# Tuning a nanobody against a Flavobacterium NTF2 family protein

The target is a nuclear transport factor 2 family protein from an unclassified Flavobacterium, possibly one domain of it: MNIKNKQLIKDVFTQVVESTVVDEKIIADFFHPKYQQNVDGVQLDYSGFIQHMKAQKGIISNITVNFRNIVAEDELVFTNHDVIVTKNDGTIIKIHVLGEFRIAEGKIISCDELTRLEQGAPEDHNIGSMTE

The starting nanobody, numbered sequentially along its chain: QVQLVESGGGLVQAGGSLRLSCAASGSTFRALIQGWYRQAPGKQRELVATIDSLGSTNYADSVKGRFTISRDNAKNTVYLQMNSLKPEDTAVYYCRHEGFGFGVLLAYWGQGTQVTVSS

Here is the predicted structure of the unmutated complex.
Amino acid sequence: MNIKNKQLIKDVFTQVVESTVVDEKIIADFFHPKYQQNVDGVQLDYSGFIQHMKAQKGIISNITVNFRNIVAEDELVFTNHDVIVTKNDGTIIKIHVLGEFRIAEGKIISCDELTRLEQGAPEDHNIGSMTE
Amino acid sequence: QVQLVESGGGLVQAGGSLRLSCAASGSTFRALIQGWYRQAPGKQRELVATIDSLGSTNYADSVKGRFTISRDNAKNTVYLQMNSLKPEDTAVYYCRHEGFGFGVLLAYWGQGTQVTVSS
């Protein structure tokens, strides 16, 4: 179960998150119809998740996910991962993510993520907080 | 559901000041990047200022030194202090919040607030 559930989460990141195509048949293979997500206080259901993926199609050119750790226990999978987003205008955003995923009936039924920006748009290097 | 509400627009004489506010309604949503954009009649919407969760800011050249973007993380509110206003600053000003979750760009726009600068 733990290995299978970890692989399911790895596969959804590859086949859905990193995909440039919104394929609703593939999404239905991974996500439970009652899917709910909470990302930094924003809640979406299944249809809302689909709408947001379609809306970003013209804005994002690439998403790359690198896992630092994945652990699973029973129906829960926790990830510690990095996301690199490249927008069509060339902007690169780097985000550090902690995620909790719940699996029911072999499908993802919930996602709860906390995110932290590690690199945003270009800046005056004399203003704001600088990170090394 | 996240809704952004702008306030603080209005009519002001050239050289005056206005402060715009943008708050997320009924949500604890924490945006990674927040910004102000503006659109004058017959023109494309243009970036005015952004601030990210690291405190880094970016300004359009036309407003540098006159406008200051800031945020209040506790209230999840972003502000635009507009000083030394010019007639060219007349536009509808839009707030934008941007986050990212589970491979999805979470972008939200306010409905806009009118700023009119008379000569």
């Amino acid at each position: 179960m733990n290995i299978k559930n970890k692989q399911l989460i790895k596969d959804v990141f590859t086949q859905v998150v990193e995909s440039t195509v919104v394929d609703e048949k593939i999404i239905a293979d991974f996500f439970h119809p009652k899917y709910q997500q909470n990302v930094d206080g924003v809640q979406l259901d299944y249809s809302g998740f689909i709408q947001h993926m379609k809306a970003q199609k013209g804005i994002i050119s690439n998403i790359t996910v690198n896992f630092r750790n994945i652990v699973a226990e029973d129906e829960l999978v926790f990830t510690n991962h990095d996301v690199i987003v490249t927008k069509n205008d060339g902007t690169i955003i780097k985000i550090h993510v902690l995620g909790e995923f719940r699996i029911a009936e072999g499908k993802i039924i919930s996602c709860d993520e906390l995110t932290r920006l590690e690199q945003g748009a270009p800046e005056d290097h004399n203003i704001g907080s600088m990170t090394e | 559901q996240v809704q952004l509400v702008e306030s603080g627009g209005g009519l002001v004489q050239a050289g005056g000041s206005l402060r715009l506010s943008c708050a997320a309604s009924g949500s604890t949503f924490r945006a990674l990047i927040q910004g102000w954009y503006r659109q004058a009649p017959g023109k494309q919407r243009e970036l005015v200022a952004t601030i990210d969760s690291l405190g880094s800011t970016n300004y359009a050249d036309s407003v540098k030194g006159r406008f200051t973007i800031s945020r209040d993380n506790a209230k999840n509110t972003v502000y635009l202090q507009m000083n030394s206003l010019k007639p060219e600053d007349t536009a509808v000003y839009y707030c934008r919040h941007e986050g990212f979750g589970f491979g999805v760009l979470l972008a939200y726009w306010g409905q806009g607030t009118q700023v009119t600068v008379s000569s």

Every structure and every effect on binding here is a computed prediction, not a measurement.

1. The first variant changes L to Y at position 32 in CDR1 and F to S at position 102 in CDR3. The result is a large predicted loss, and the model finds no convincing way to dock it. In the starting design, binder L32 rests against target I95, while binder F102 sits in a pocket lined by target V12, F13, V17, F31, Y35, F49, F101 and C111. Small, polar serine would leave that greasy space unfilled. This is the likelier cause, though the tyrosine may contribute.

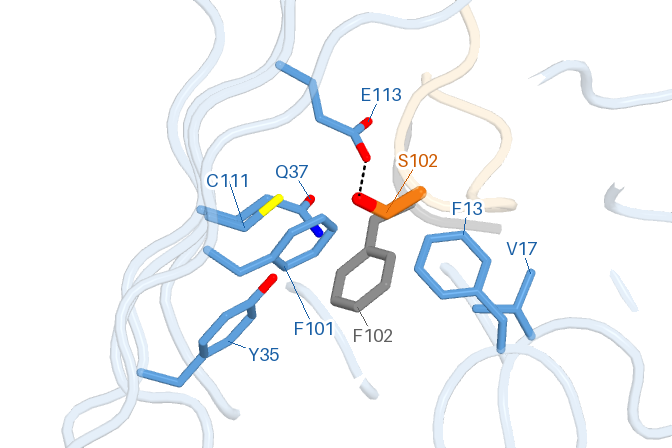
F to S at binder position 102, near target F13, V17, Y35 and F101, with the old side chain in gray, the new one in orange and target residues in blue. Throughout, dashed lines are the polar contacts of just the one model drawn; the text counts only contacts that most of the models share.

2. Both substitutions here are in CDR2: S to L at position 53 and S to G at position 56. This variant is less likely to bind, by the model, than the starting design, which remains the current lead. Leucine only grazes target L117, as serine did, and position 56 has no lasting contact either way. Elsewhere, binder L106 picks up target L44, but binder R30 loses its backbone hydrogen bond to target D40. The local contacts do not explain the drop.

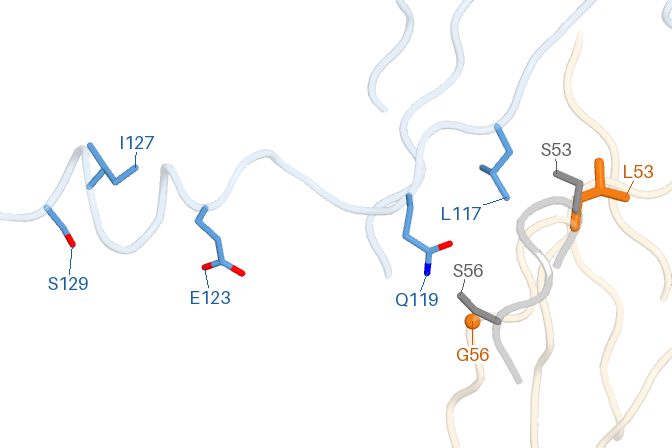
S to L at binder position 53 and S to G at 56, with target L117, Q119 and E123.

3. Next come S to K at position 56 and G to Y at position 101 in CDR3. The pair comes out behind in the prediction. Lysine reaches target E123, and tyrosine leans on target V39, which glycine only brushed. However, binder L105 slips off target Q56 and I59, and binder R30 again loses its bond to target D40. Replacing a flexible glycine with a bulky ring may disturb CDR3 more than the added contacts repay.

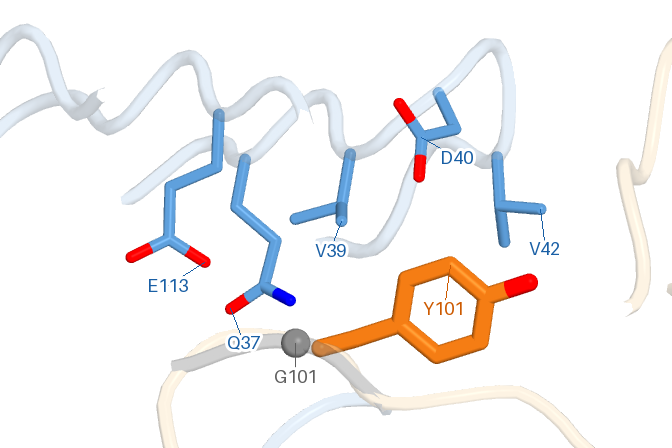
G to Y at binder position 101, beside target Q37, V39 and E113.

4. This variant carries S to N at position 56 and E to F at position 98 in CDR3. It is far less likely to bind, by the model, and yields no reliable complex. Binder S56 has no lasting contact to lose, but binder E98 forms a salt bridge with target K87. Phenylalanine cannot pair with that positive charge, which makes it the stronger suspect.

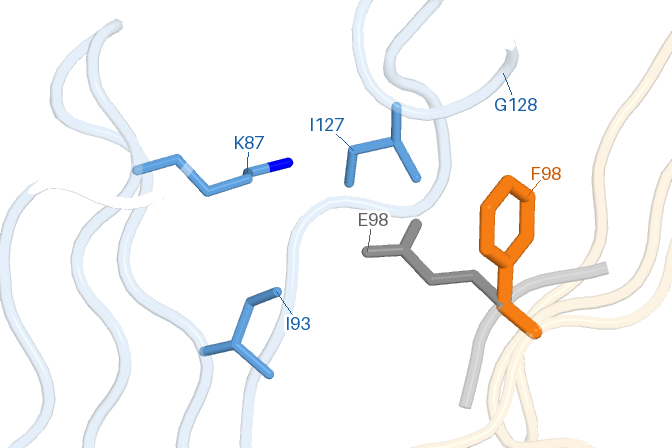
E to F at binder position 98, near target K87 and I93.

5. Changing I to L at position 33 in CDR1 and Y to Q at position 108 in CDR3 gives a predicted loss. Position 33 merely trades a glancing touch on target I93 for one on K87. Binder Y108 lies against target H52, and glutamine does not keep that contact, perhaps because it lacks a flat ring. V2 in the binder's framework also leaves target V42.

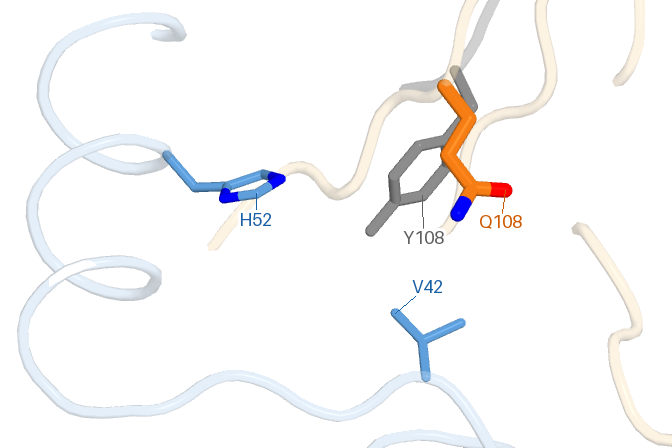
Y to Q at binder position 108, with target V42 and H52.

6. With S to Y at position 56 and L to V at position 106 in CDR3, the design falls behind in the prediction. The tyrosine finds no stable partner. Binder L106 spans target V39 and H52, whereas the shorter valine keeps only H52, and binder V2 again loses target V42. Position 106 seems to need more reach than valine offers.

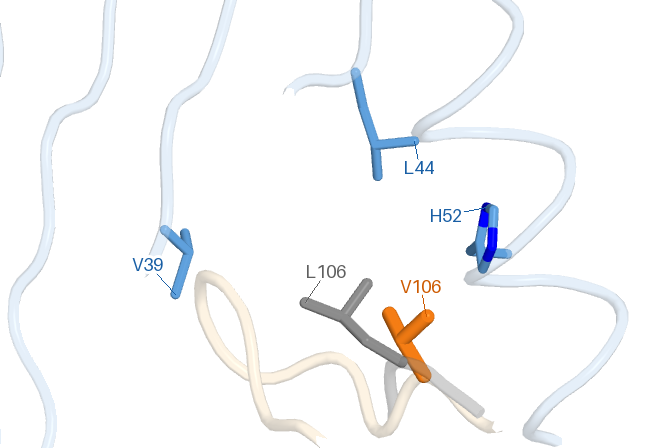
L to V at binder position 106, with target V39, L44 and H52.

7. Two conservative substitutions follow: F to Y at position 29 in CDR1 and L to I at position 54 in CDR2. Together they make binding less likely, by the model. Either ring at 29 rests on target V42, but position 54 moves from target L117 to Q119. Isoleucine branches closer to the backbone than leucine, and trading a hydrophobic partner for a polar one may be the cost.

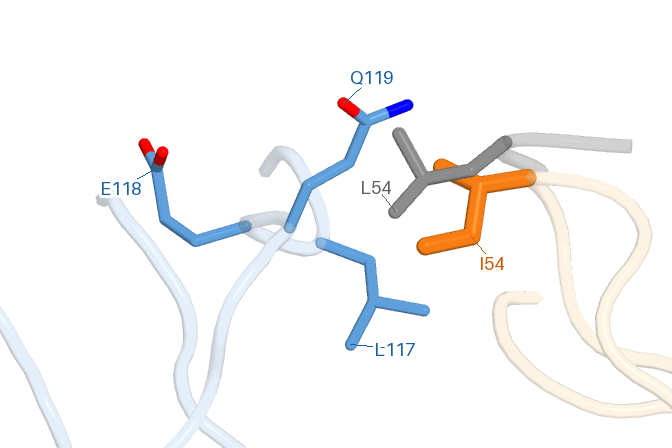
L to I at binder position 54, alongside target L117, E118 and Q119.

8. Here the substitutions are T to N at position 28 in CDR1 and L to R at position 106. The prediction is essentially unchanged, so the starting design is still the current lead. Asparagine skims target D40 and G41, just as threonine does. The long arginine keeps target V39 and H52 and adds V42 and L44, while binder L105 loses target I59. Position 106 apparently has room for a larger side chain, even a charged one.

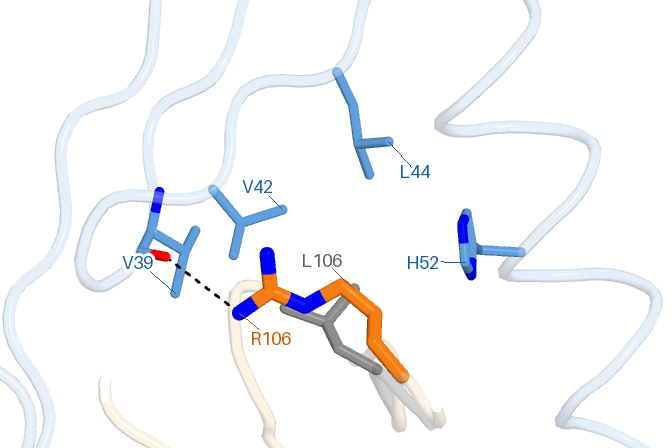
L to R at binder position 106, among target V39, V42, L44 and H52.

9. This variant changes L to H at position 32 and G to H at position 99 in CDR3. It brings a predicted gain and becomes the current lead. Binder H32 keeps leucine's contact with target I95, extends to L117 and hydrogen-bonds to T115. Binder H99 lies against target D40 and hydrogen-bonds to it, where glycine had no lasting contact. Histidine offers both a flat face and polar nitrogens, which suits this mixed surface. The two may share the credit, and the gain comes despite some lost contacts, including binder R30's backbone bond to target D40.

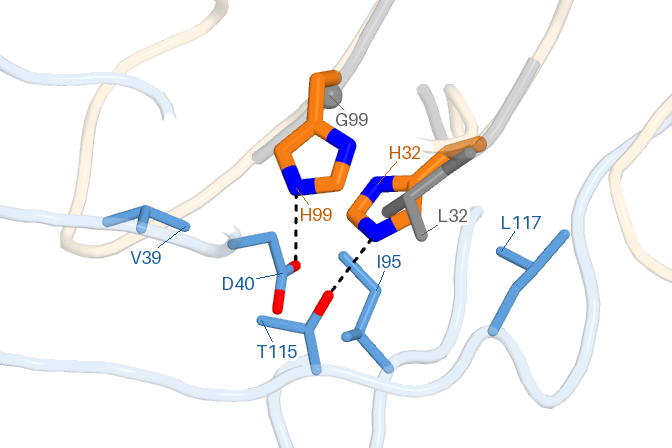
L to H at binder position 32 and G to H at 99, with target D40, I95, T115 and L117.

10. On the new lead, L to F at position 54 and F to W at position 100 in CDR3 come out behind in the prediction. Position 54 keeps target E118 but again exchanges L117 for Q119. Tryptophan meets the same target residues as binder F100, namely I60, I63, V83, V85 and I95, yet the nanobody's pose shifts. The bigger ring may overfill this pocket, or the loss of L117 may matter more.

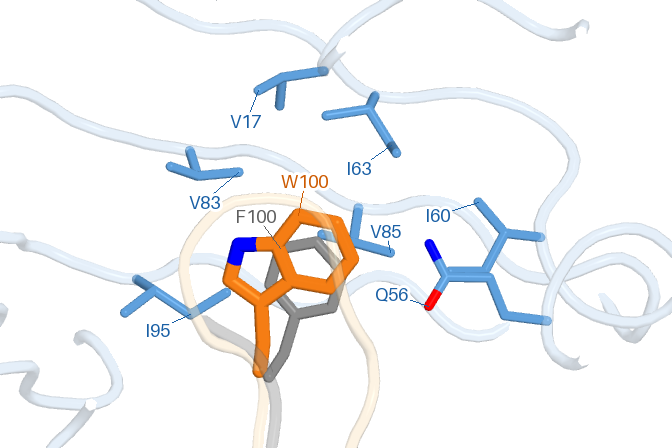
F to W at binder position 100, among target I60, I63, V83, V85 and I95.

11. Swapping S to Q at position 53 and H to V at position 99 leads to a predicted loss. Glutamine improves on serine's faint touch, settling against target L117 and hydrogen-bonding to its backbone. But valine cannot make histidine's hydrogen bond to target D40 and only brushes that area, and binder H32 loses target L117. The bond to D40 may be worth more than the new one.

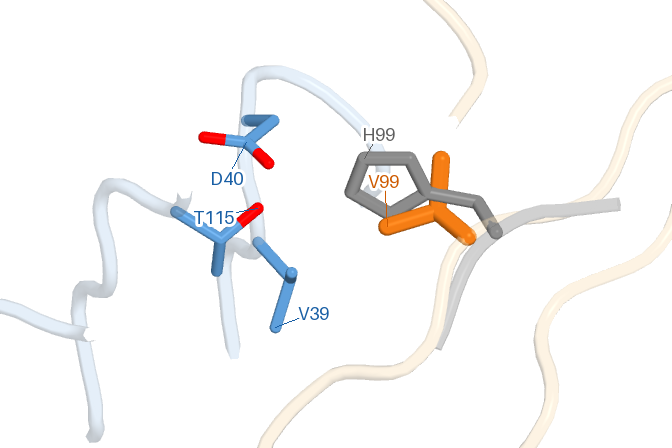
H to V at binder position 99, near target V39, D40 and T115.

12. Both substitutions now fall in CDR3: F to R at position 100 and V to L at position 104. The predicted loss is large, with no trustworthy docked structure. In the current lead, binder F100 occupies its hydrophobic pocket and binder V104 fits against target F49, H52 and M53. Burying arginine's charge among valines and isoleucines is probably costly, though leucine could also crowd its site.

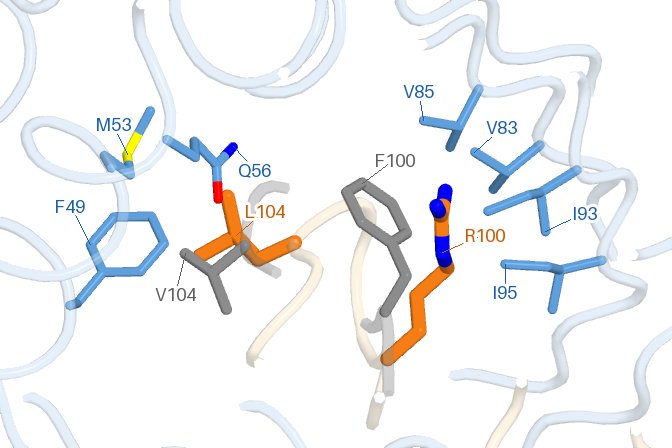
F to R at binder position 100 and V to L at 104, laid onto the earlier design's pose, with target F49, M53, V83, V85 and I95.

13. The next variant has T to F at position 28 and L to Y at position 106. It is more likely to bind, by the model, and takes over as the current lead. Phenylalanine only grazes target D40, where threonine had no lasting contact in the previous lead. Binder Y106 keeps target V42 and L44, trades H52 for V39 and hydrogen-bonds to Q37. Binder F102 also regains target V12, and binder V104 reaches target L44. A hydrophobic ring with a polar tip suits this patch, so tyrosine looks like the main contributor, although it is not tested alone.

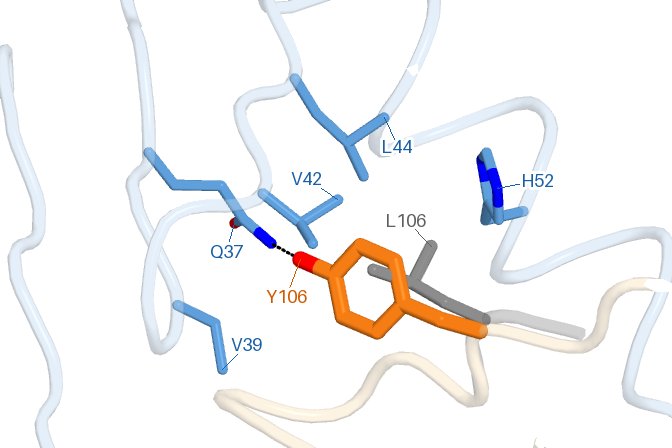
L to Y at binder position 106, with target Q37, V39, V42 and L44.

14. F to Y at position 29 returns, this time with A to E at position 107 in CDR3. The variant comes out ahead in the prediction, and both substitutions join the current lead. Position 29 moves from target V42 to D40, forming a backbone-to-backbone hydrogen bond, and binder V2 returns to target V42. In this design, binder F28 lies across target V39, D40 and V42. Neither residue at 107 has a lasting contact, so a reseated CDR1 is a plausible explanation. The same tyrosine was part of a predicted loss in variant 7, so its value may depend on its neighbors.

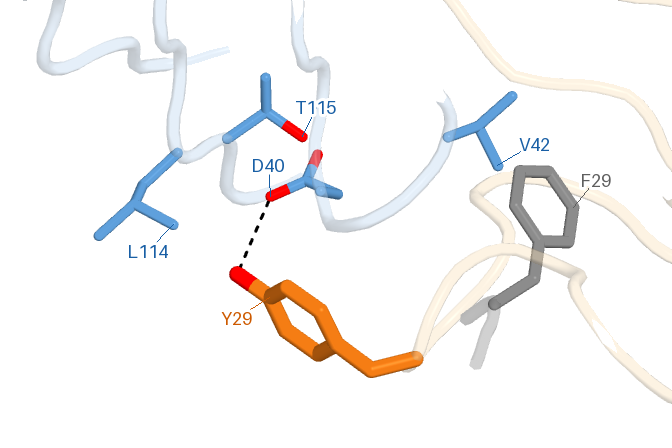
F to Y at binder position 29, near target D40 and V42.

15. Changing F to N at position 28 and V to T at position 104 makes the design less likely to bind, by the model. Asparagine keeps none of the ring's contacts with target V39, D40 and V42, and binder Y29 loses its backbone bond to target D40. Threonine is shaped like valine but carries a hydroxyl, and it retains target H52 while losing L44 and F49. Both substitutions put polar groups where hydrophobic ones were making contact, so either could be responsible.

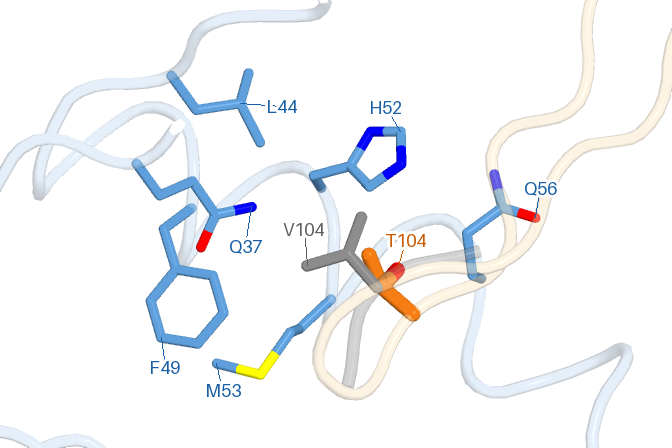
V to T at binder position 104, with target L44, F49 and H52.

16. This variant restores two starting residues, with Y to F at position 29 and H to L at position 32. It falls far behind in the prediction. Phenylalanine only skims target D40, and the backbone bond is gone. Leucine still touches target I95 and L117 but cannot hydrogen-bond to T115. Binder H99 also loses a bond it makes to target T115 in the current lead, and binder Y106 loses target V39. Since the starting design docks with both F29 and L32, the size of the drop suggests that these polar contacts now support one another.

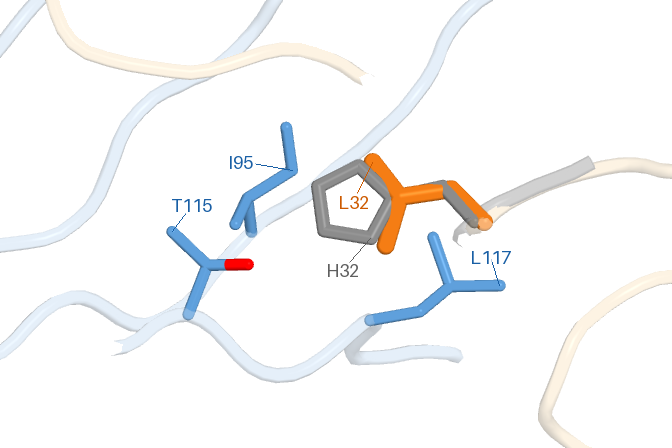
H to L at binder position 32, with target I95, T115 and L117.

The best design overall is variant 14, which has a confidently modelled interface and is far more likely to bind, by the model, than the start. It carries T to F at position 28, F to Y at 29, L to H at 32, G to H at 99, L to Y at 106 and A to E at 107.

Its sequence: QVQLVESGGGLVQAGGSLRLSCAASGSFYRAHIQGWYRQAPGKQRELVATIDSLGSTNYADSVKGRFTISRDNAKNTVYLQMNSLKPEDTAVYYCRHEHFGFGVLYEYWGQGTQVTVSS

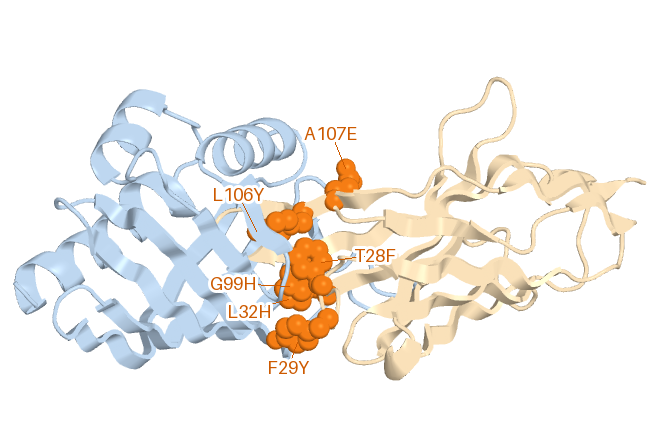
The whole final complex, with the target in pale blue, the binder in pale orange and the side chains that differ from the start as orange spheres.

So what does this target want? The predictions favor a hydrophobic CDR3 core, with binder F102 in the pocket around target F13, Y35 and F101, F100 against target I63, V83, V85 and I95, and V104 beside target L44 and F49. Binder G103 and L105 secure the loop through backbone hydrogen bonds to target Q56, and acidic E98 pairs with target K87.

Around that core, the model favors rings that can also hydrogen-bond: histidines at binder positions 32 and 99 for target T115 and D40, and tyrosine at 106 for target Q37 and the patch at V39, V42 and L44. It also favors F28 and Y29 together near target D40, and leucine at 54 against target L117.

The predictions argue against polar or charged side chains in the hydrophobic core, removing the acid at 98, shortening 106 and adding bulk at 100 or 101. No variant that alters binder position 53 or 56 comes out ahead. Because every substitution comes with a partner, these preferences are inferences, strongest where several variants agree.